# Mutating a minibinder against an archaeal BUD32 homolog

The target is the probable serine/threonine-protein kinase BUD32 homolog from Archaeoglobus fulgidus.

Target sequence: MKVYLGGEAEVKILENVVVKTRIPKRYRIKELDRELRLRRTKMEAKIISAARRAGVPTPIVLDVEEDTIVMERIYGEAVKDVMSKDVSREVGRMAAKLHRAGIIHGDITPMNLILSNSRIYFVDFGLAFFDNKVEPMGVDVHVYFESLKASFENWERLRDAFIEGYLAEGGSEEVIERAKEIEERGRYVERVSMG

Starting minibinder: QFPGVPEGSPQWLLLSRQQNKDSAVVVYKILKEIAAKPNITPEERAEARRKARPLLEMLQSGGPFDKEIYNAGLRKLQKYLEKAAQ

All structures here are computed rather than measured, as is every verdict on whether a mutation strengthens, weakens or maintains binding.

1. S23T adds a methyl group to Ser23 in the binder's first helix, which only grazes target Leu32 and Leu36. The variant slightly outperforms the starting design in silico and becomes the baseline. Thr23 now rests against target Leu32, so the gain probably comes from covering a little more of that hydrophobic side chain.

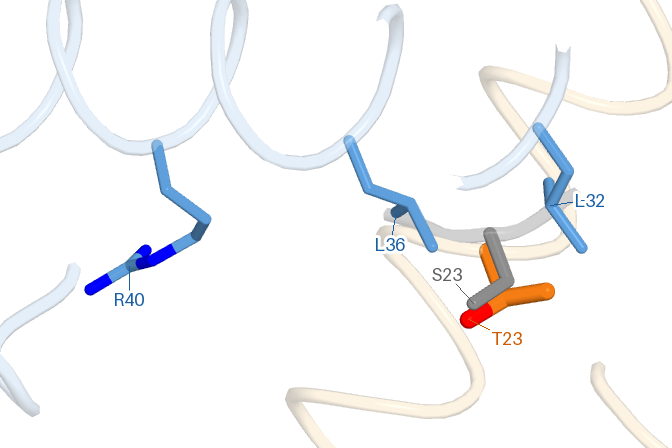
S23T beside target Leu32, Leu36 and Arg40, with the old side chain in gray, the new one in orange and target residues in blue. In every panel, a dashed line is a polar contact in that particular model; the text follows the consensus of the predictions, so the two can differ.

2. I30N puts an amide in place of binder Ile30, which lies farther along helix 1 against target Glu31 and Leu32. It underperforms the baseline in silico and is dropped. Asn30 still touches Leu32 and hydrogen-bonds to target Glu35, but it leaves Glu31, and binder Thr23 and Val26 both come away from Leu32. An exposed hydrogen bond seems a poor exchange for that nonpolar packing.

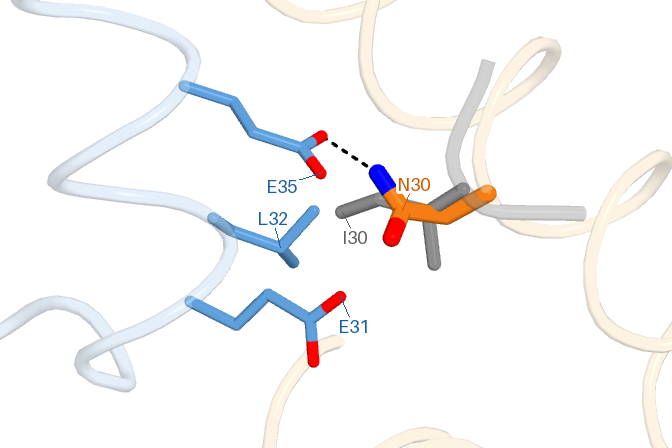
I30N with target Glu31, Leu32 and Glu35.

3. V25L and K29R change successive turns of helix 1, where Val25 leans on target Arg39 and Lys29 lies along target Glu35, forming a salt bridge with it. In silico the pair underperforms, and neither mutation is kept. Leu25 still meets Arg39, while Arg29 retains the salt bridge without the packing. Elsewhere, binder Ile30 loses target Leu32, and binder Arg17 comes near the like charge of target Arg187. Any of these shifts could contribute, and the two mutations' effects cannot be separated.

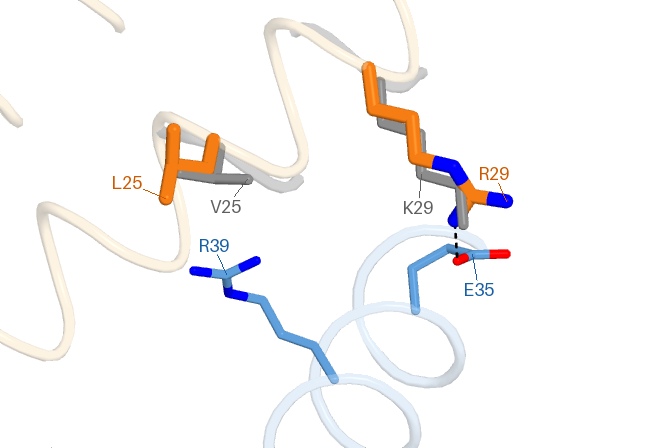
V25L and K29R with target Glu35 and Arg39.

4. V25I enlarges the binder valine that contacts target Arg39, this time as a single mutation. The result is about level with the baseline in silico, so valine stays. Ile25 meets the same arginine, and its extra carbon apparently finds little more to bury.

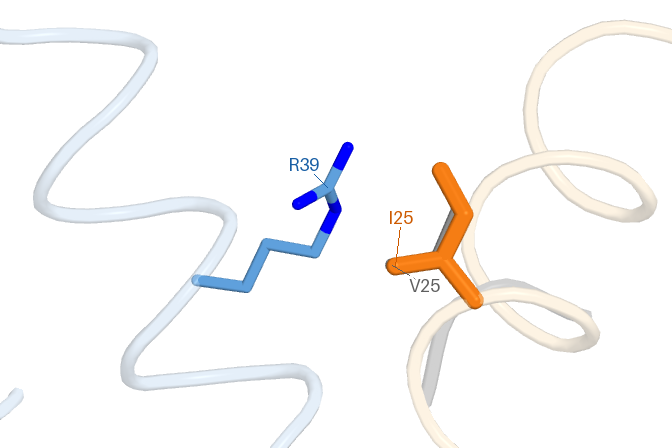
V25I next to target Arg39.

5. Q78M replaces Gln78 in the binder's third helix, which sits against target Ile29. This variant underperforms in silico and is set aside. Met78 keeps the Ile29 contact, while binder Thr23 slips off target Leu32. Methionine would ordinarily suit an isoleucine neighbor, and the local contacts do not explain the loss.

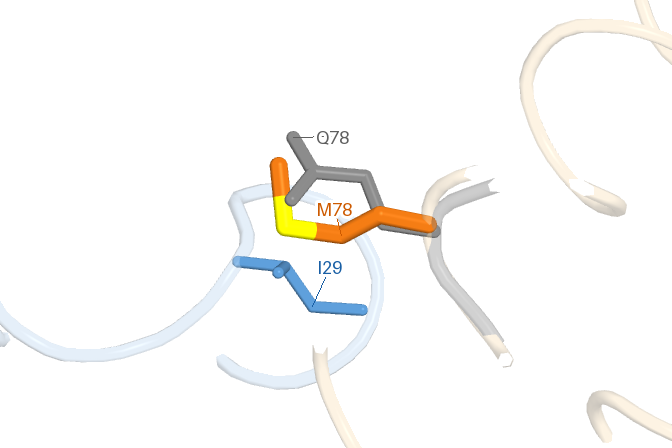
Q78M next to target Ile29.

6. Q11F acts near the start of helix 1, where binder Gln11 hydrogen-bonds to target Asp107 and the backbone of Gly106, and touches Val143. It underperforms in silico by a large margin and is discarded. Phe11 presses against target Gly106, Leu127, Val139 and Val143, but the hydrogen bonds are gone, and binder Phe2 and Pro10 lose target Leu127 and His142, respectively. The ring likely covers polar groups that it cannot satisfy while disturbing its neighbors.

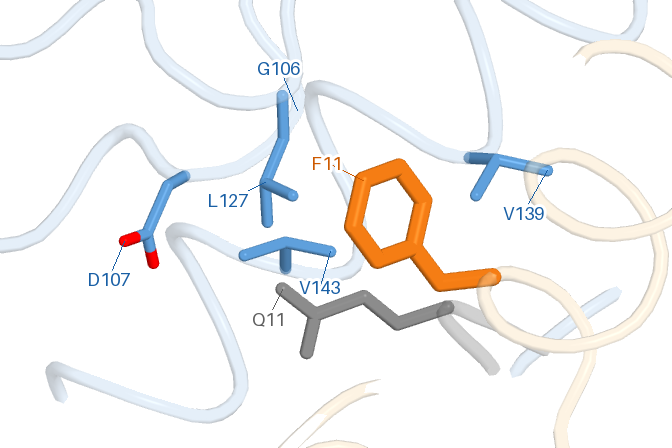
Q11F among target Gly106, Asp107, Leu127, Val139 and Val143.

7. L15N makes a polar residue of binder Leu15, the helix 1 partner of target Leu127. The mutation underperforms in silico, and leucine is retained. Asn15 still reaches Leu127, and binder Gln19 picks up hydrogen bonds to target Glu8 and Arg40, but helix 3 loses contacts with target Ile29 and Leu32. An amide is presumably a worse match for Leu127, since it costs more to remove from water.

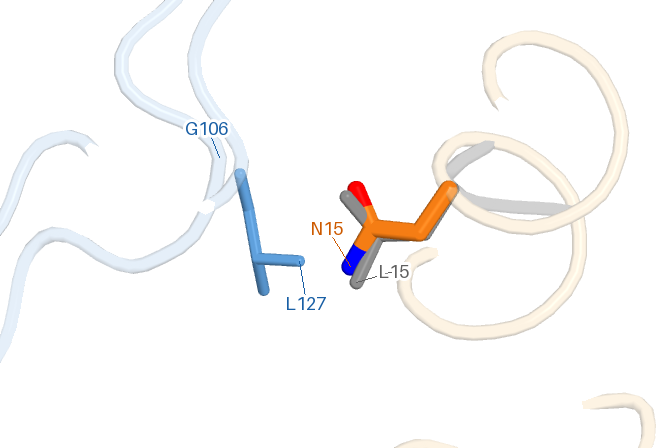
L15N with target Gly106 and Leu127.

8. Q11R puts a positive charge where binder Gln11 hydrogen-bonds to target Gly106 and Asp107. In silico it roughly matches the baseline, which keeps its glutamine. Arg11 preserves the Gly106 backbone bond and the contact with target Val143, and forms a salt bridge with Asp107. Set beside phenylalanine, this suggests that the site needs a long hydrogen-bond donor, with no evident reward for charge.

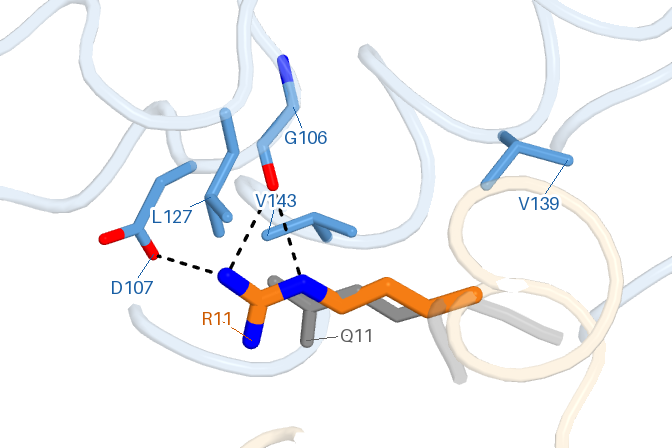
Q11R among target Gly106, Asp107, Leu127, Val139 and Val143.

9. E33R reverses the charge of binder Glu33, which sits late in helix 1 close to the similarly negative target Glu35. The variant performs about the same in silico and is not adopted. Arg33 forms salt bridges with target Glu31 and Glu35, while binder Asp22 loses its bridge to target Arg40. These changes may offset each other, and exposed ion pairs often yield little because water competes for both partners.

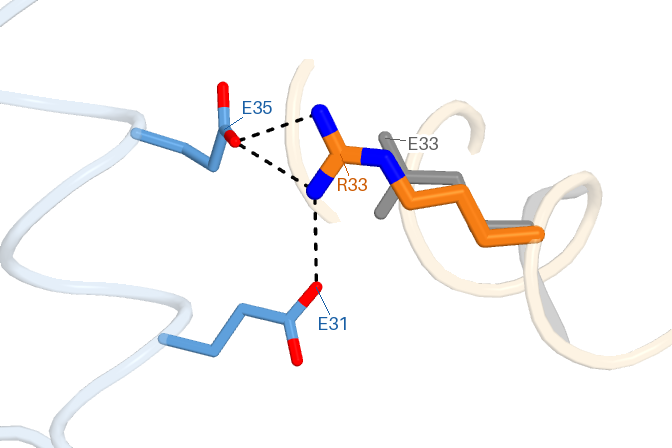
E33R with target Glu31 and Glu35.

10. Q11V substitutes a short, branched side chain for the binder glutamine that reaches target Gly106, Asp107 and Val143. It underperforms heavily in silico and is rejected. Val11 touches target Val139 and Val143 but makes no hydrogen bonds to the target, and binder Phe2 and Pro10 again lose contacts. With a small and a large hydrophobic residue both costly and arginine tolerated, the missing polar bonds are a likelier cause than size.

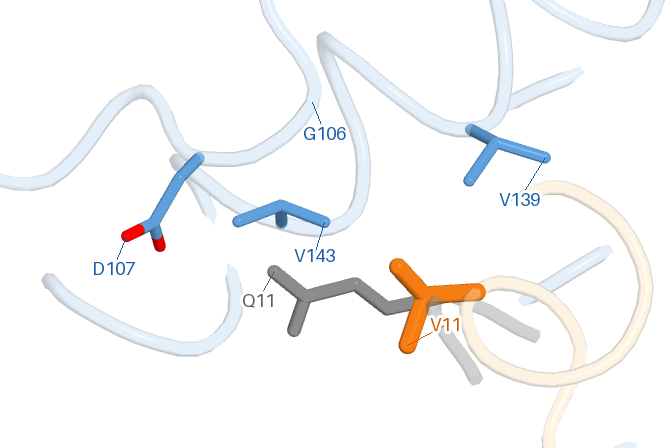
Q11V with target Gly106, Asp107, Val139 and Val143.

11. G8F and V25W introduce aromatic rings at binder Gly8, a loop residue with no consistent target contact, and Val25, which rests on target Arg39. Together they greatly underperform in silico, and both are dropped. The binder can no longer be placed reliably on the target, so there are no new contacts to interpret. The loop may need glycine's flexibility, or tryptophan may crowd the interface, but both ideas are conjecture.

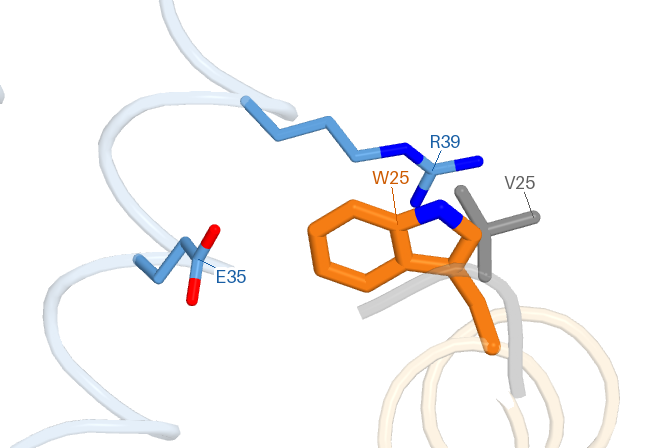
V25W with target Glu35 and Arg39.

12. L14Q alters binder Leu14, which projects from helix 1 into target Phe129, Pro136 and Val139. Glutamine underperforms leucine in silico, leaving the baseline unchanged. Gln14 touches the same residues, so the penalty probably comes from placing an amide among nonpolar side chains that offer it no hydrogen bond.

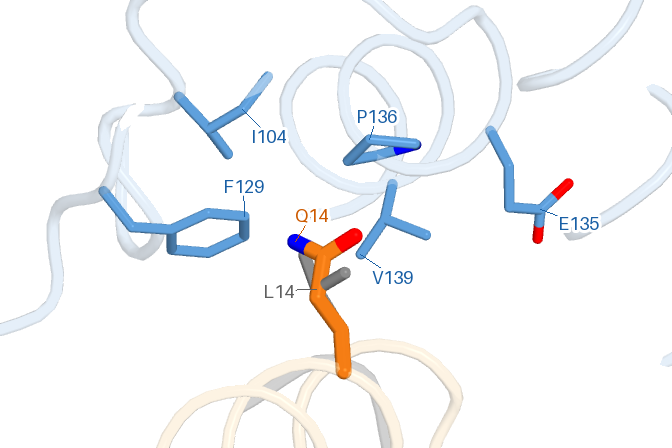
L14Q with target Ile104, Phe129, Glu135, Pro136 and Val139.

13. L74Y and Q78V both fall in helix 3, where the baseline's Leu74 contacts target Leu32 and Gln78 contacts target Ile29. The combination underperforms in silico and is not carried forward. Tyr74 trades Leu32 for target Arg28 and Ile29 and hydrogen-bonds to the Ile29 backbone, while Val78 stays on Ile29. Binder Lys29 also loses its packing against target Glu35. Either mutation could be responsible, so the value of the backbone bond remains open.

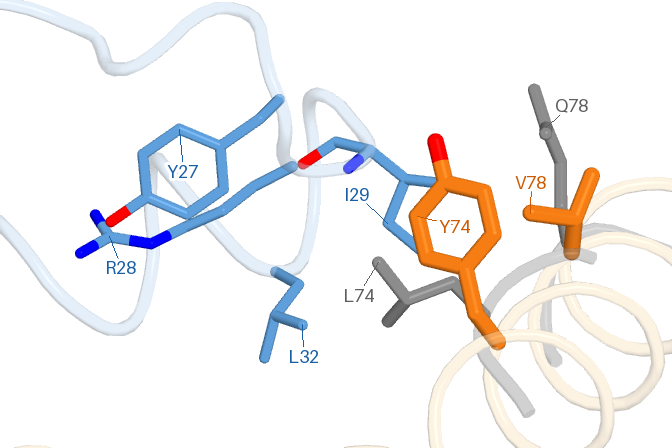
L74Y and Q78V with target Tyr27, Arg28, Ile29 and Leu32.

14. Q78Y brings a phenol ring to the spot where binder Gln78 meets target Ile29. In silico, the variant underperforms, so glutamine remains. Tyr78 moves over to target Glu31 and Leu32 and hydrogen-bonds to the Leu32 backbone. Meanwhile binder Lys29, Ile30 and Leu81 lose their packing against target Glu35, Leu32 and Glu31, respectively. The ring appears to win its contacts at the expense of existing ones.

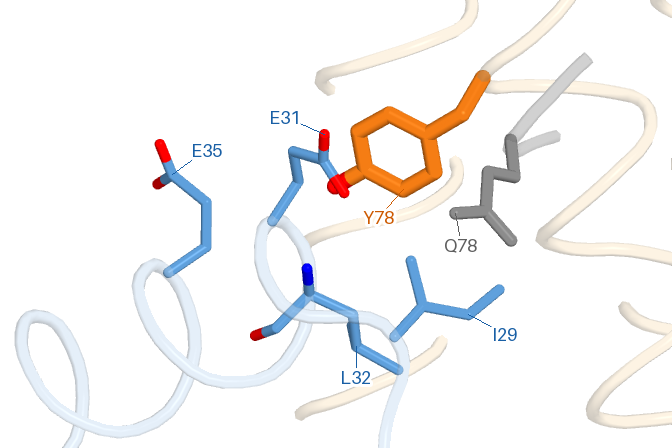
Q78Y with target Ile29, Glu31, Leu32 and Glu35.

15. L74Q exchanges binder Leu74, which lies against target Leu32, for glutamine. It outperforms the baseline in silico and is carried forward with S23T. Gln74 keeps Leu32, adds packing against target Arg28 and Ile29, and hydrogen-bonds to the backbone of target Tyr27 and Ile29. Binder Tyr70 also settles against Tyr27. The likely advantage is that an amide can both donate and accept hydrogen bonds, which suits the free backbone groups of a loop, while the rest of the side chain preserves the packing.

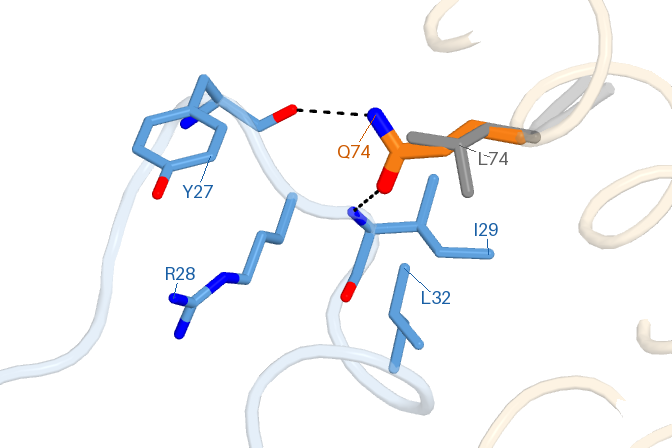
L74Q with target Tyr27, Arg28, Ile29 and Leu32.

16. V26A trims binder Val26, which contacts target Leu32, Glu35 and Leu36, and Q60E adds a charge at Gln60 in helix 2, which has no stable target partner. The variant is essentially tied with the new baseline in silico, and neither mutation is kept. Ala26 retains Glu35 and Leu36 but loses Leu32, and Glu60 stays out of the interface. Binder Tyr70 now touches Leu32, which may compensate for the smaller side chain.

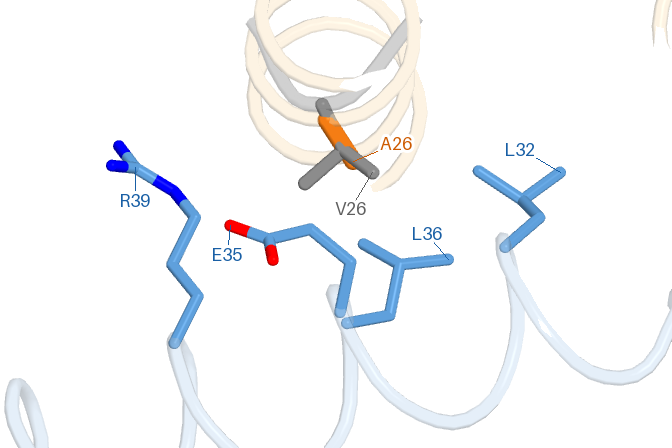
V26A with target Leu32, Glu35, Leu36 and Arg39.

17. Q19M and E33K change binder Gln19, which only brushes target Tyr27 and Arg28, and binder Glu33, the acidic neighbor of target Glu35. By a slight margin, this helix 1 pair outperforms the baseline in silico, and both mutations are kept. Met19 lies against target Arg40, while Lys33 forms salt bridges with target Glu31 and Glu35 but also approaches the positive Arg34. Binder Tyr70 loses target Tyr27. Packing along the arginine's aliphatic stem and better charge pairing could each help, but neither is isolated, and similar bridges brought no net gain in E33R.

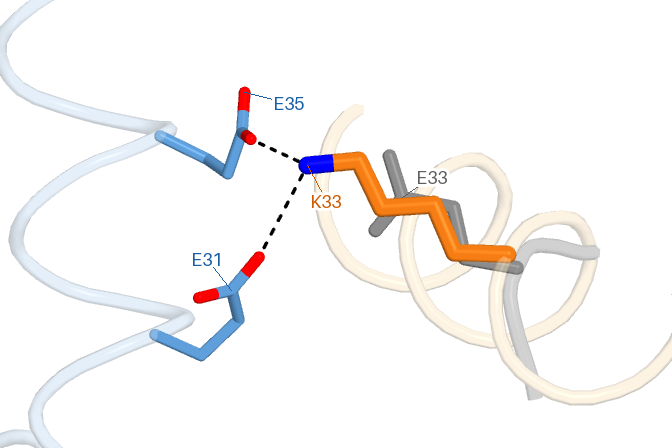
E33K with target Glu31 and Glu35.

The best design overall carries Q19M, S23T, E33K and L74Q. It far outperforms the starting design in silico, and its interface is predicted with confidence.

Final sequence: QFPGVPEGSPQWLLLSRQMNKDTAVVVYKILKKIAAKPNITPEERAEARRKARPLLEMLQSGGPFDKEIYNAGQRKLQKYLEKAAQ

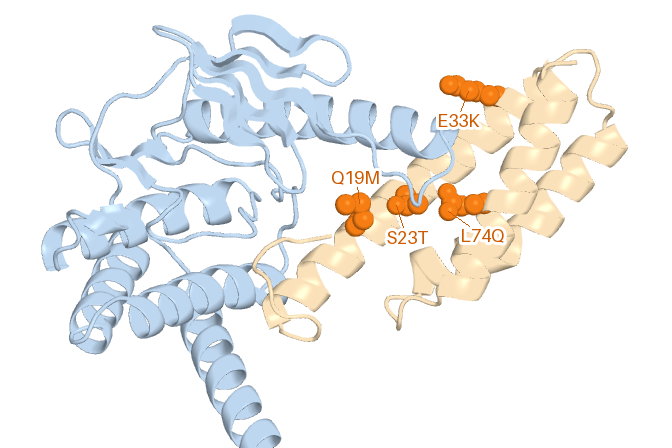
The final complex, with the target in pale blue, the binder in pale orange and the side chains that differ from the start as orange spheres.

The predictions favor a binder whose first helix carries most of the interface, with a long hydrogen-bond donor at position 11 to engage target Asp107 and the Gly106 backbone. Glutamine or arginine serves there, whereas phenylalanine and valine are very costly. Close by, the preference reverses: binder positions 14 and 15 do better with leucine than with the amides tried, the former facing target Phe129, Pro136 and Val139 and the latter Leu127.

Around target Leu32, modelled binding benefits from threonine at binder position 23, isoleucine at 30 and glutamine at 74, which bonds to the target's loop backbone at Tyr27 and Ile29 without giving up packing. In the best design, binder Asp22 pairs with target Arg39 and Arg40, and binder Lys29 and Lys33 face the acidic patch of target Glu31 and Glu35. The small predicted gain from Lys33 and Met19 is established only for the pair.

Binder position 25 tolerates isoleucine and position 26 appears to tolerate alanine, with no predicted benefit. The predictions argue against replacing binder Gln78 with methionine or tyrosine, against combining aromatic residues at binder positions 8 and 25, and against gaining a hydrogen bond at the cost of neighboring packing.